# Design review: a nanobody against a DUF6894 domain-containing protein

The target was a DUF6894 domain-containing protein from Alphaproteobacteria.

Target sequence, possibly a single domain: MPYYSFDLVVGEEFKNQGGIILEDIEVASDRADQLACELSQVKPELQQRGCAVRVTDRDQNEVYRTPLDPVPAWQR

Starting nanobody, numbered sequentially along the chain: QVQLVESGGGLVQAGGSLRLSCAASGFTSPIYLSYWYRQAPGKEREWVAAIKWSNGKTEYADSVKGRFTISRDNAKNTVYLQMNSLKPEDTAVYYCYVVSGGEYWGQGTQVTVSA

Folding the sequences together gives this model.
């Protein structure tokens, strides 16, 4: 099963949030959406700063990105 | 070179319909997400609708649920907003926002709904 790493993108900086083995990119994208929603709630000051959660694969290729603004509405 | 071109705006009477389009070109990465935002004069920009391109999952602001539909055409790299039952309160500049290998905004298209 593939490995995915998650970063919080703040401007030009990437702040690693950890990595995990997940079934596929759809599961990883759902996890990224959940993380973006949680960060928006816990740290609302990030919402209007152009922040995003970025997902990379084992080869460090970006495979998904979701912004914190708007707050993600599709909950899983 | 990445470009987003919105079209479909205009003047319409209350109760009418419009379909907005946002054609994306110059992208070498897949589009992950598309959003529509709007901004009325003197108001803050507000989120309207979102679609996840991989599976077609959608979400809407409460103010437009049941009246607006977001969709996408993967083959044309185009996102749409079908706006039905328009109200004067829907008057705004509508912006396309696309997430791919970066985050990109269109220039906006004016929608004006007369009473």
């Amino acid at each position: 099963m593939p490995y995915y790493s998650f970063d919080l993108v703040v401007g030009e900086e990437f702040k690693n949030q950890g990595g995990i083995i997940l079934e596929d990119i759809e599961v990883a994208s759902d996890r990224a959406d959940q993380l973006a929603c949680e960060l928006s709630q816990v740290k609302p000051e990030l919402q209007q700063r152009g922040c995003a959660v970025r997902v990379t694969d084992r080869d460090q290729n970006e495979v998904y990105r979701t912004p914190l603004d708007p707050v993600p509405a599709w909950q899983r | 070179q990445v470009q987003l071109v919105e079209s479909g705006g205009g003047l319409v009477q209350a109760g009418g319909s419009l379909r907005l389009s946002c054609a994306a070109s110059g992208f070498t990465s897949p589009i992950y997400l598309s959003y529509w935002y709007r901004q009325a004069p003197g108001k803050e920009r507000e989120w309207v609708a979102a679609i996840k391109w991989s599976n077609g999952k959608t979400e809407y602001a409460d103010s437009v649920k049941g009246r607006f539909t977001i969709s996408r055409d993967n083959a044309k790299n185009t996102v749409y907003l079908q706006m039905n039952s328009l109200k004067p309160e829907d008057t705004a500049v509508y912006y396309c926002y696309v997430v791919s290998g970066g985050e990109y905004w269109g220039q906006g298209t004016q929608v004006t709904v007369s009473a």

All structures and outcomes here were computed, and none was tested experimentally.

## 1. Y32L and L33I

Both replacements fell in CDR1. The binder's Tyr32 lay along the target's Val63, Tyr64 and Arg65 and hydrogen-bonded to the Glu62 backbone, while binder Leu33 touched target Thr66 and Trp74.

Built from the starting design, the variant was predicted to be a far weaker binder and was dropped. It could not be placed reliably on the target. Losing the broad tyrosine ring may have mattered, as may isoleucine's branching near the backbone.

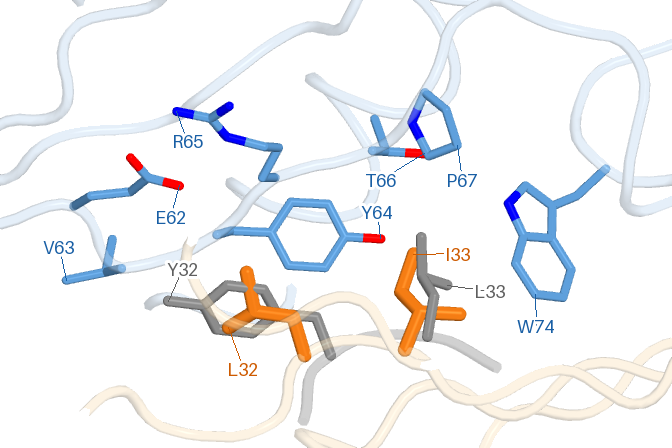
Y32L and L33I near target Glu62 to Pro67 and Trp74, with old side chains gray, new ones orange and target residues blue. Here and below, any dashes link polar atoms that lie close in one sampled model; the discussion ignores those that don't recur across predictions.

## 2. S54Y and G101S

The binder's Ser54, in CDR2, hydrogen-bonded to target Glu26. Its Gly101, in CDR3, only grazed target Glu62 and Arg65.

With these replacements, the nanobody was predicted to bind far more readily, and the variant became the current lead. Tyr54 covered the target's helical Ile25, Glu26 and Ser29, hydrogen-bonding to Ser29, and the Ser101 backbone hydrogen-bonded to target Arg65. Binder Tyr35 and Trp47 also reached target Ala73 and Arg76, respectively. Wider helix coverage, a firmer hold on the strand, or both could explain the gain.

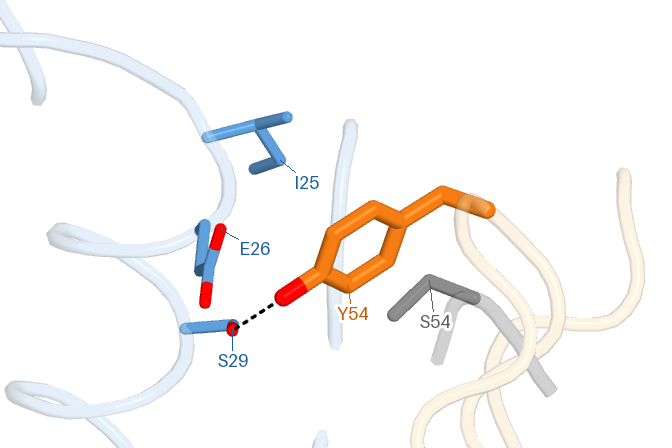
S54Y beside target Ile25, Glu26 and Ser29.

## 3. Y32R and Y97N

The binder's Tyr32 now spanned target Glu62 to Arg65, hydrogen-bonding to both the side chain and backbone of Glu62. Binder Tyr97, in CDR3, rested on target Pro70.

In silico, affinity fell far below that of the current lead, which was kept. No dependable complex emerged. Aromatic rings fit well against proline and other flat surfaces, and removing two at once probably cost too much packing.

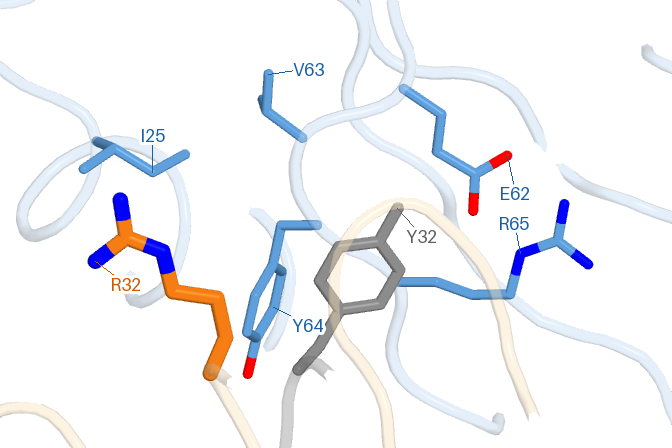
Y32R with target Ile25 and Glu62 to Arg65.

## 4. E59M and V99F

The binder's Glu59, in CDR2, touched target Trp74, and its Val99, in CDR3, touched target Pro67.

Made from the current lead, this variant was the weaker binder in the prediction and was set aside. Met59 stayed on Trp74, and Phe99 spread across target Ala52 and Arg65 to Pro67. However, binder Tyr32 lost its bond to the target's Glu62 backbone, and binder Glu103 left Pro67. The bulky ring may have displaced its neighbors, though it was not tested alone.

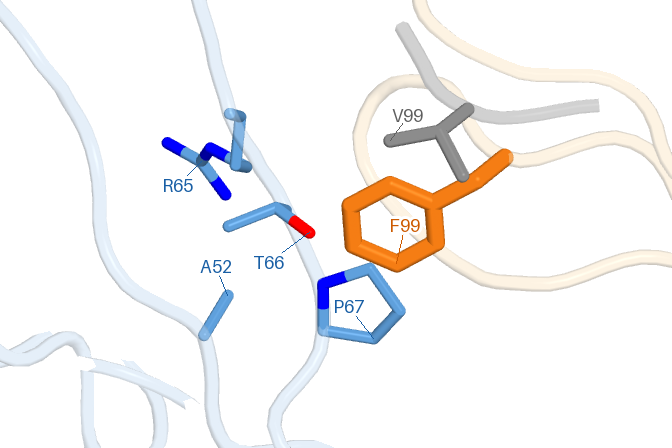
V99F with target Ala52, Arg65, Thr66 and Pro67.

## 5. Y32W and Y35H

These replacements changed two CDR1 rings: Tyr32, along target Glu62 to Arg65, and Tyr35, which touched target Pro70 and Ala73 and hydrogen-bonded to the Ala73 backbone.

The nanobody was now expected to bind far less readily, so neither was kept. Trp32 touched only target Val63 and Tyr64, with no bonds to Glu62, and His35 merely brushed target Pro67. Binder Trp47, Lys57 and Val99 also lost contacts, although Asn55 gained a hydrogen bond to target Glu26. Aromatic character alone did not seem enough to preserve the fit.

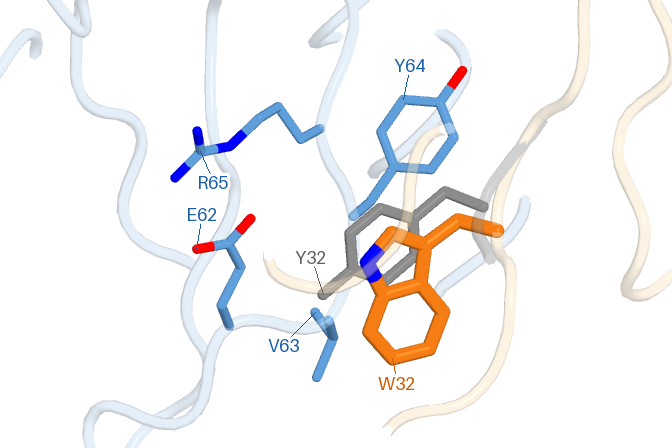
Y32W against target Glu62 to Arg65.

## 6. Y32L and K52F

Alongside Tyr32, with its hold on target Glu62 to Arg65, this variant replaced Lys52 in CDR2. That lysine formed salt bridges with the target's Asp30 and Asp33, hydrogen-bonded to Ser29 and touched Tyr64 and Trp74.

Computed affinity declined sharply, and the current lead stood. The binding position became uncertain. Phenylalanine could not balance the two aspartates, nor could leucine supply tyrosine's hydroxyl, so two anchors were probably lost together.

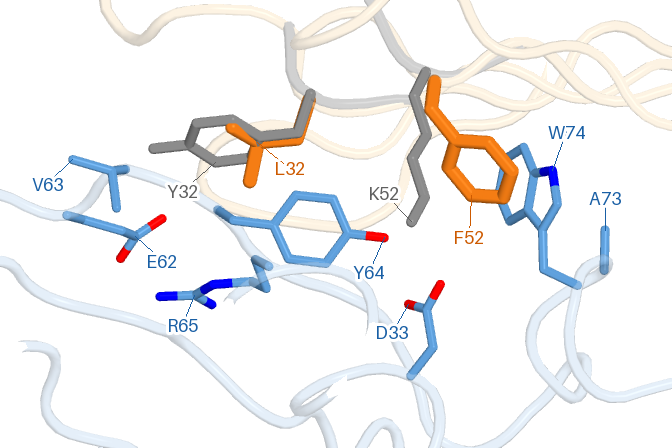
K52F and Y32L laid onto the earlier design's pose, near target Asp33, Glu62 to Arg65, Ala73 and Trp74.

## 7. E103Q

The binder's Glu103, in CDR3, lay against target Pro67. Glutamine kept its size and removed its charge.

The variant was modelled as the stronger binder and became the current lead. Gln103 still touched Pro67, so the contacts did not explain the gain. A neutral amide may have been less costly to bury beside proline than a carboxylate.

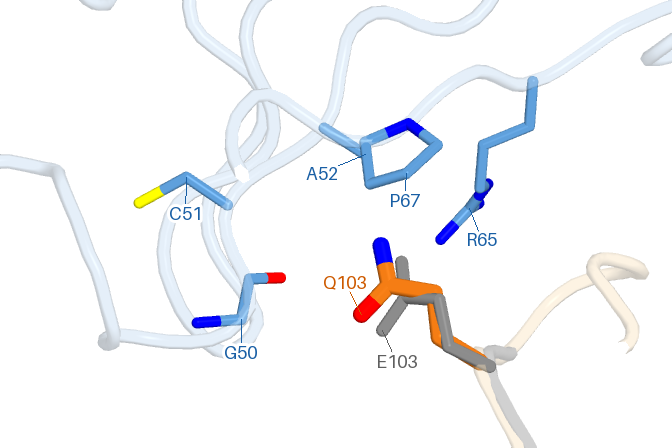
E103Q near target Gly50, Cys51, Ala52, Arg65 and Pro67.

## 8. Y54W

The binder's Tyr54 covered target Ile25, Glu26 and Ser29 and hydrogen-bonded to Ser29.

With this single replacement, the nanobody was predicted to bind far less readily, and tyrosine was retained. Trp54 touched the same residues without the hydrogen bond. Farther away, binder Leu33 gained target Trp74, but binder Tyr35 lost its contacts with target Pro70, Ala73 and Trp74. The larger, rigid ring may have shifted the whole binder.

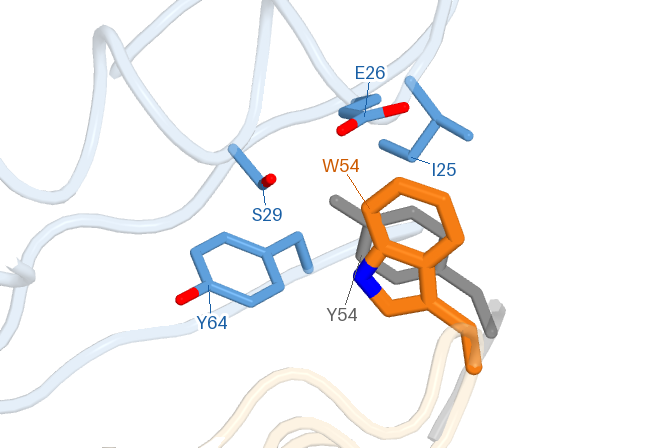
Y54W with target Ile25, Glu26, Ser29 and Tyr64.

## 9. K52W and E59V

The binder's Lys52 paired with target Asp30 and Asp33 and touched Ser29, Tyr64 and Trp74. Binder Glu59 also touched that tryptophan.

In silico, affinity dropped far below that of the current lead, and the variant was discarded. No trustworthy pose was found. A bulky neutral ring facing two aspartates was the likelier cause, though Val59 may have contributed.

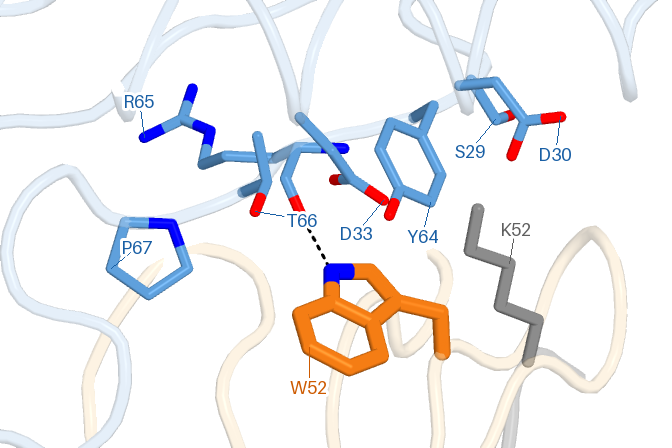
K52W near target Ser29, Asp30, Asp33 and Tyr64 to Pro67.

## 10. Y32Q and V99I

The binder's Tyr32 lay along target Glu62 to Arg65, and its Val99 touched target Arg65 and Pro67.

Derived from the current lead, the variant was predicted to be much the weaker binder and went no further. Its placement was unreliable. Glutamine could offer hydrogen bonds but no flat ring, which seemed a greater disruption than isoleucine's one extra carbon.

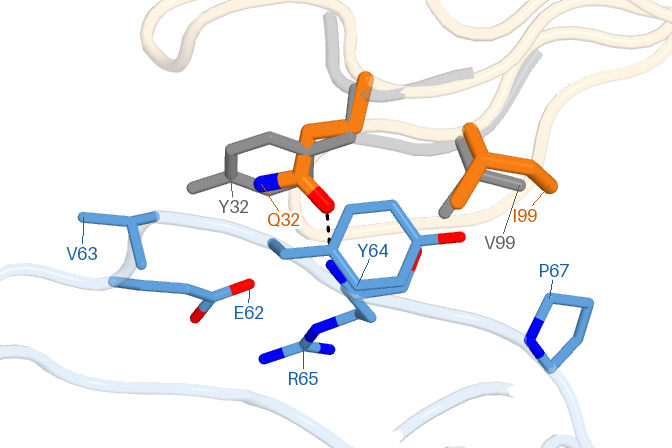
Y32Q and V99I near target Glu62 to Arg65 and Pro67.

## 11. K52P and Y97F

These replacements removed Lys52, the binder's partner for target Asp30 and Asp33, and the hydroxyl of binder Tyr97, which now touched target Pro67 and Pro70.

The nanobody was expected to bind far less readily, leaving the current lead unchanged. No credible arrangement on the target resulted. Proline removed the charge and may have distorted CDR2, so the outcome said little about the milder Y97F.

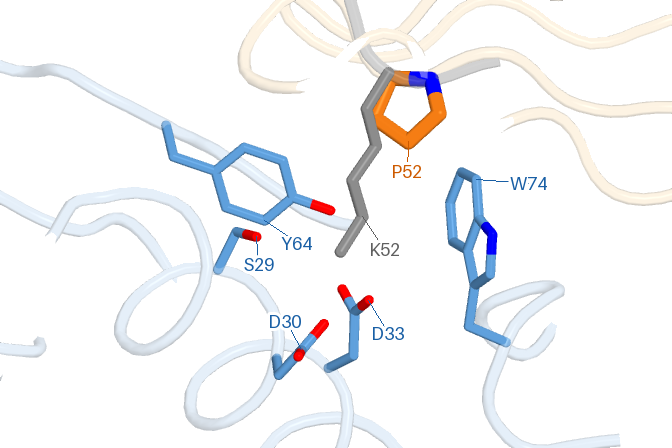
K52P laid onto the earlier design's pose, with target Ser29, Asp30, Asp33, Tyr64 and Trp74.

## 12. K52Y and E59R

This variant removed the positive charge of binder Lys52, which faced target Asp30 and Asp33, and put one in place of binder Glu59, beside target Trp74.

Modelled affinity declined steeply, and the variant was not kept. Tyr52 hydrogen-bonded to target Asp33 and Trp74, while Arg59 and binder Lys57 formed salt bridges with target Asp30 and Glu26, respectively. Binder Tyr32 and Tyr35 each lost a hydrogen bond. Charge supplied from elsewhere apparently could not substitute for one lysine bridging both aspartates.

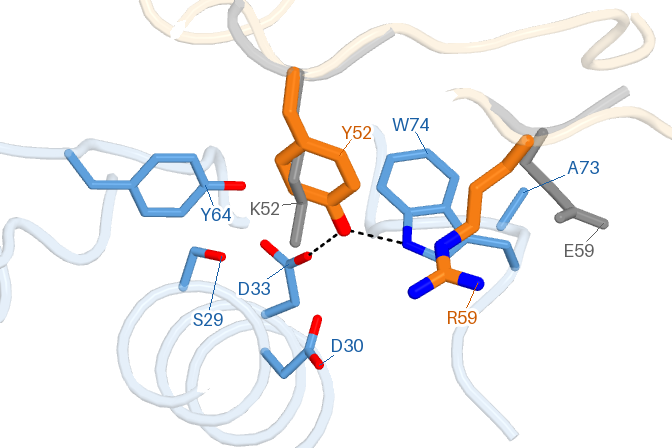
K52Y and E59R with target Ser29, Asp30, Asp33, Tyr64, Ala73 and Trp74.

## 13. Y35L and Y97T

The binder's Tyr35 touched target Pro70, Ala73 and Trp74 and hydrogen-bonded to the Ala73 backbone. Its Tyr97 rested on target Pro67 and Pro70.

Built from the current lead, this variant was a far weaker binder by prediction and was dropped. Leu35 only skimmed target Pro72, and Thr97 made no lasting contact. Binder Leu33, Tyr37 and Trp47 lost contacts too, although Trp47 picked up Pro72. Shortening both side chains probably left the target's proline-rich stretch poorly supported.

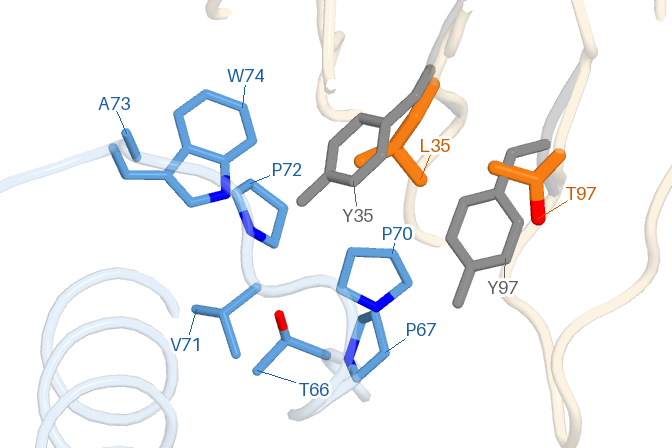
Y35L and Y97T near target Thr66, Pro67 and Pro70 to Trp74.

## 14. E59F and V99Q

The binder's Glu59 touched target Trp74, and its Val99 touched target Arg65 and Pro67.

With both replaced, the nanobody was predicted to bind more readily, and the variant became the current lead. The new residues kept the same partners. Binder Leu33 moved from target Tyr64 to Trp74, and binder Tyr35 exchanged target Ala73 for Pro67 and a hydrogen bond to the Pro70 backbone. Phenylalanine plausibly suited the tryptophan better than a carboxylate did, and flexible glutamine may have fitted without crowding, but their contributions were not separated.

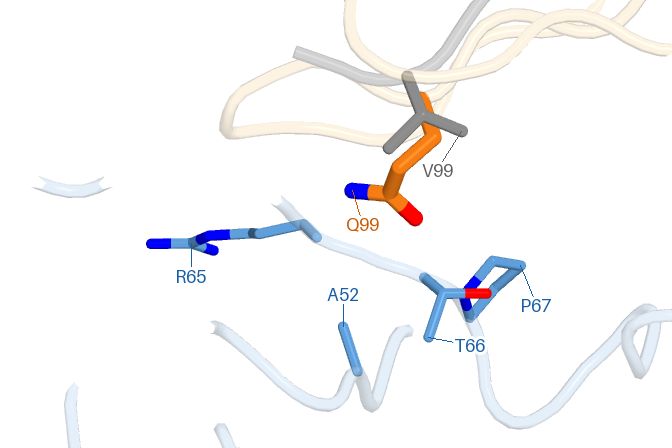
V99Q with target Ala52, Arg65, Thr66 and Pro67.

## 15. Y54R and S100N

The binder's Tyr54 covered target Ile25, Glu26 and Ser29, hydrogen-bonding to the last. Binder Ser100, in CDR3, made only glancing contact with target Arg65.

In silico, affinity was about on par with the current lead, which stayed in place. Arg54 kept Ile25 and formed a salt bridge with Glu26, while Asn100 remained marginal. Binder Arg45 gained a salt bridge with target Asp69, but binder Lys57 lost one with Glu26, and binder Tyr32 lost its bond to the target's Glu62 backbone. The gains and losses seemed to cancel.

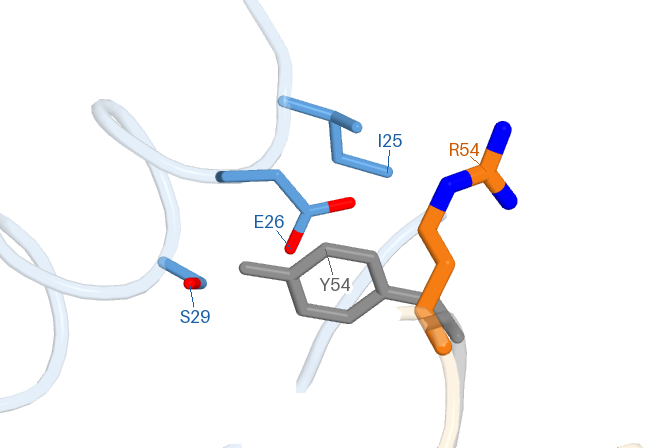
Y54R beside target Ile25, Glu26 and Ser29.

## 16. Y35M and N55G

The binder's Tyr35 touched target Pro67, Pro70 and Trp74 and hydrogen-bonded to the Pro70 backbone. Binder Asn55, in CDR2, hardly reached target Glu26.

Made from the current lead, the variant was computed to be the stronger binder and took its place. Met35 touched only Trp74, and Gly55 made no consistent contact. Binder Leu33 left target Thr66, and binder Tyr54 lost target Glu26 and its bond to Ser29. These losses did not explain the gain. Methionine may have fitted the tryptophan more closely, or glycine may have relaxed the CDR2 turn.

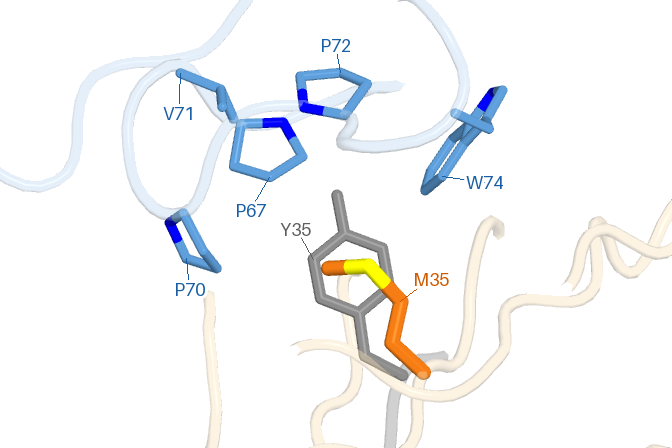
Y35M near target Pro67, Pro70, Val71, Pro72 and Trp74.

## 17. Y32H and Y97K

The binder's Tyr32 spanned target Glu62 to Arg65 and hydrogen-bonded to Glu62. Its Tyr97 rested on target Pro67 and Pro70.

The nanobody was now predicted to bind far less readily, and both tyrosines were retained. His32 kept most of the packing and hydrogen-bonded to target Glu62 and the Val63 backbone. Lys97 bonded to the target's Asp69 backbone but left both prolines. The new hydrogen bonds apparently could not repay the lost ring surface.

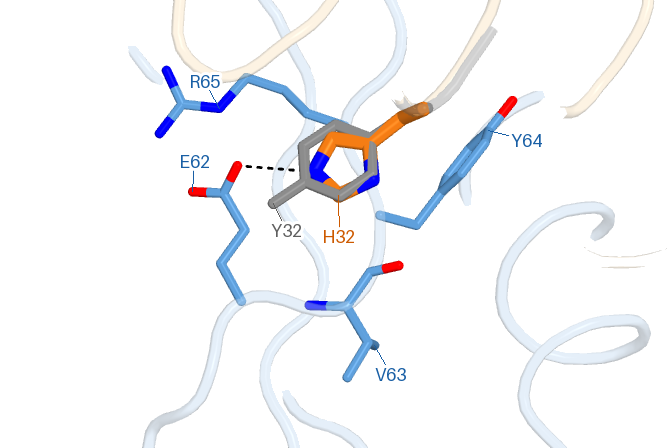
Y32H against target Glu62 to Arg65.

## The resulting design

The best design was variant 16, carrying Y35M, S54Y, N55G, E59F, V99Q, G101S and E103Q. It was predicted to bind far better than the start, with a confidently modelled interface.

Final sequence: QVQLVESGGGLVQAGGSLRLSCAASGFTSPIYLSMWYRQAPGKEREWVAAIKWYGGKTFYADSVKGRFTISRDNAKNTVYLQMNSLKPEDTAVYYCYVQSSGQYWGQGTQVTVSA

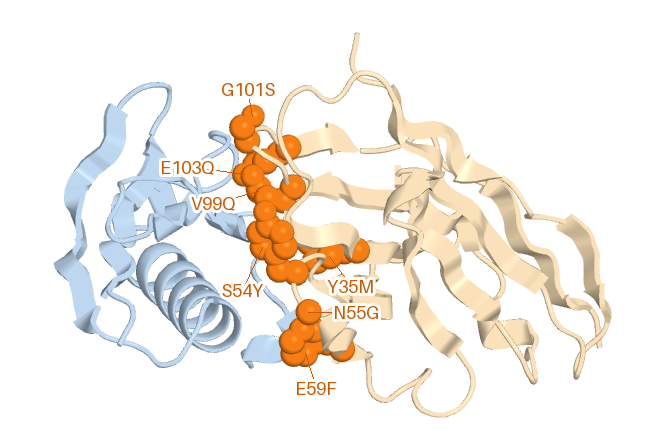
The final complex, with the target pale blue, the binder pale orange and side chains that differ from the start as orange spheres.

## What the predictions favored for this target

The predictions favored three anchors on the binder: Tyr32 along target Glu62 to Arg65, Lys52 between target Asp30 and Asp33, and Tyr97 on target Pro67 and Pro70. Every variant that replaced one fared far worse, although each carried a second replacement, so no anchor was tested alone.

Around the target's Trp74, the preferred surface was nonpolar, formed by binder Leu33, Met35, Trp47, Ala50 and Phe59. Framework Tyr37 and Trp105 added cover for target Pro70. Near target Ile25, binder position 54 suited tyrosine, and arginine was tolerated alongside S100N.

Along the target's Arg65 to Pro67, the predictions favored neutral polar CDR3 residues: Gln99, Ser101 with its backbone hydrogen bond, and Gln103, which in the final model also reached target Gly50 and the Cys51 backbone. Of the retained replacements, only E103Q was shown to help by itself.

The predictions argued against tryptophan at binder position 54, a negative charge at 103 and, less certainly, a bulky ring at 99. They also disfavored giving up the tyrosine rings or the central lysine, even for new hydrogen bonds or salt bridges nearby.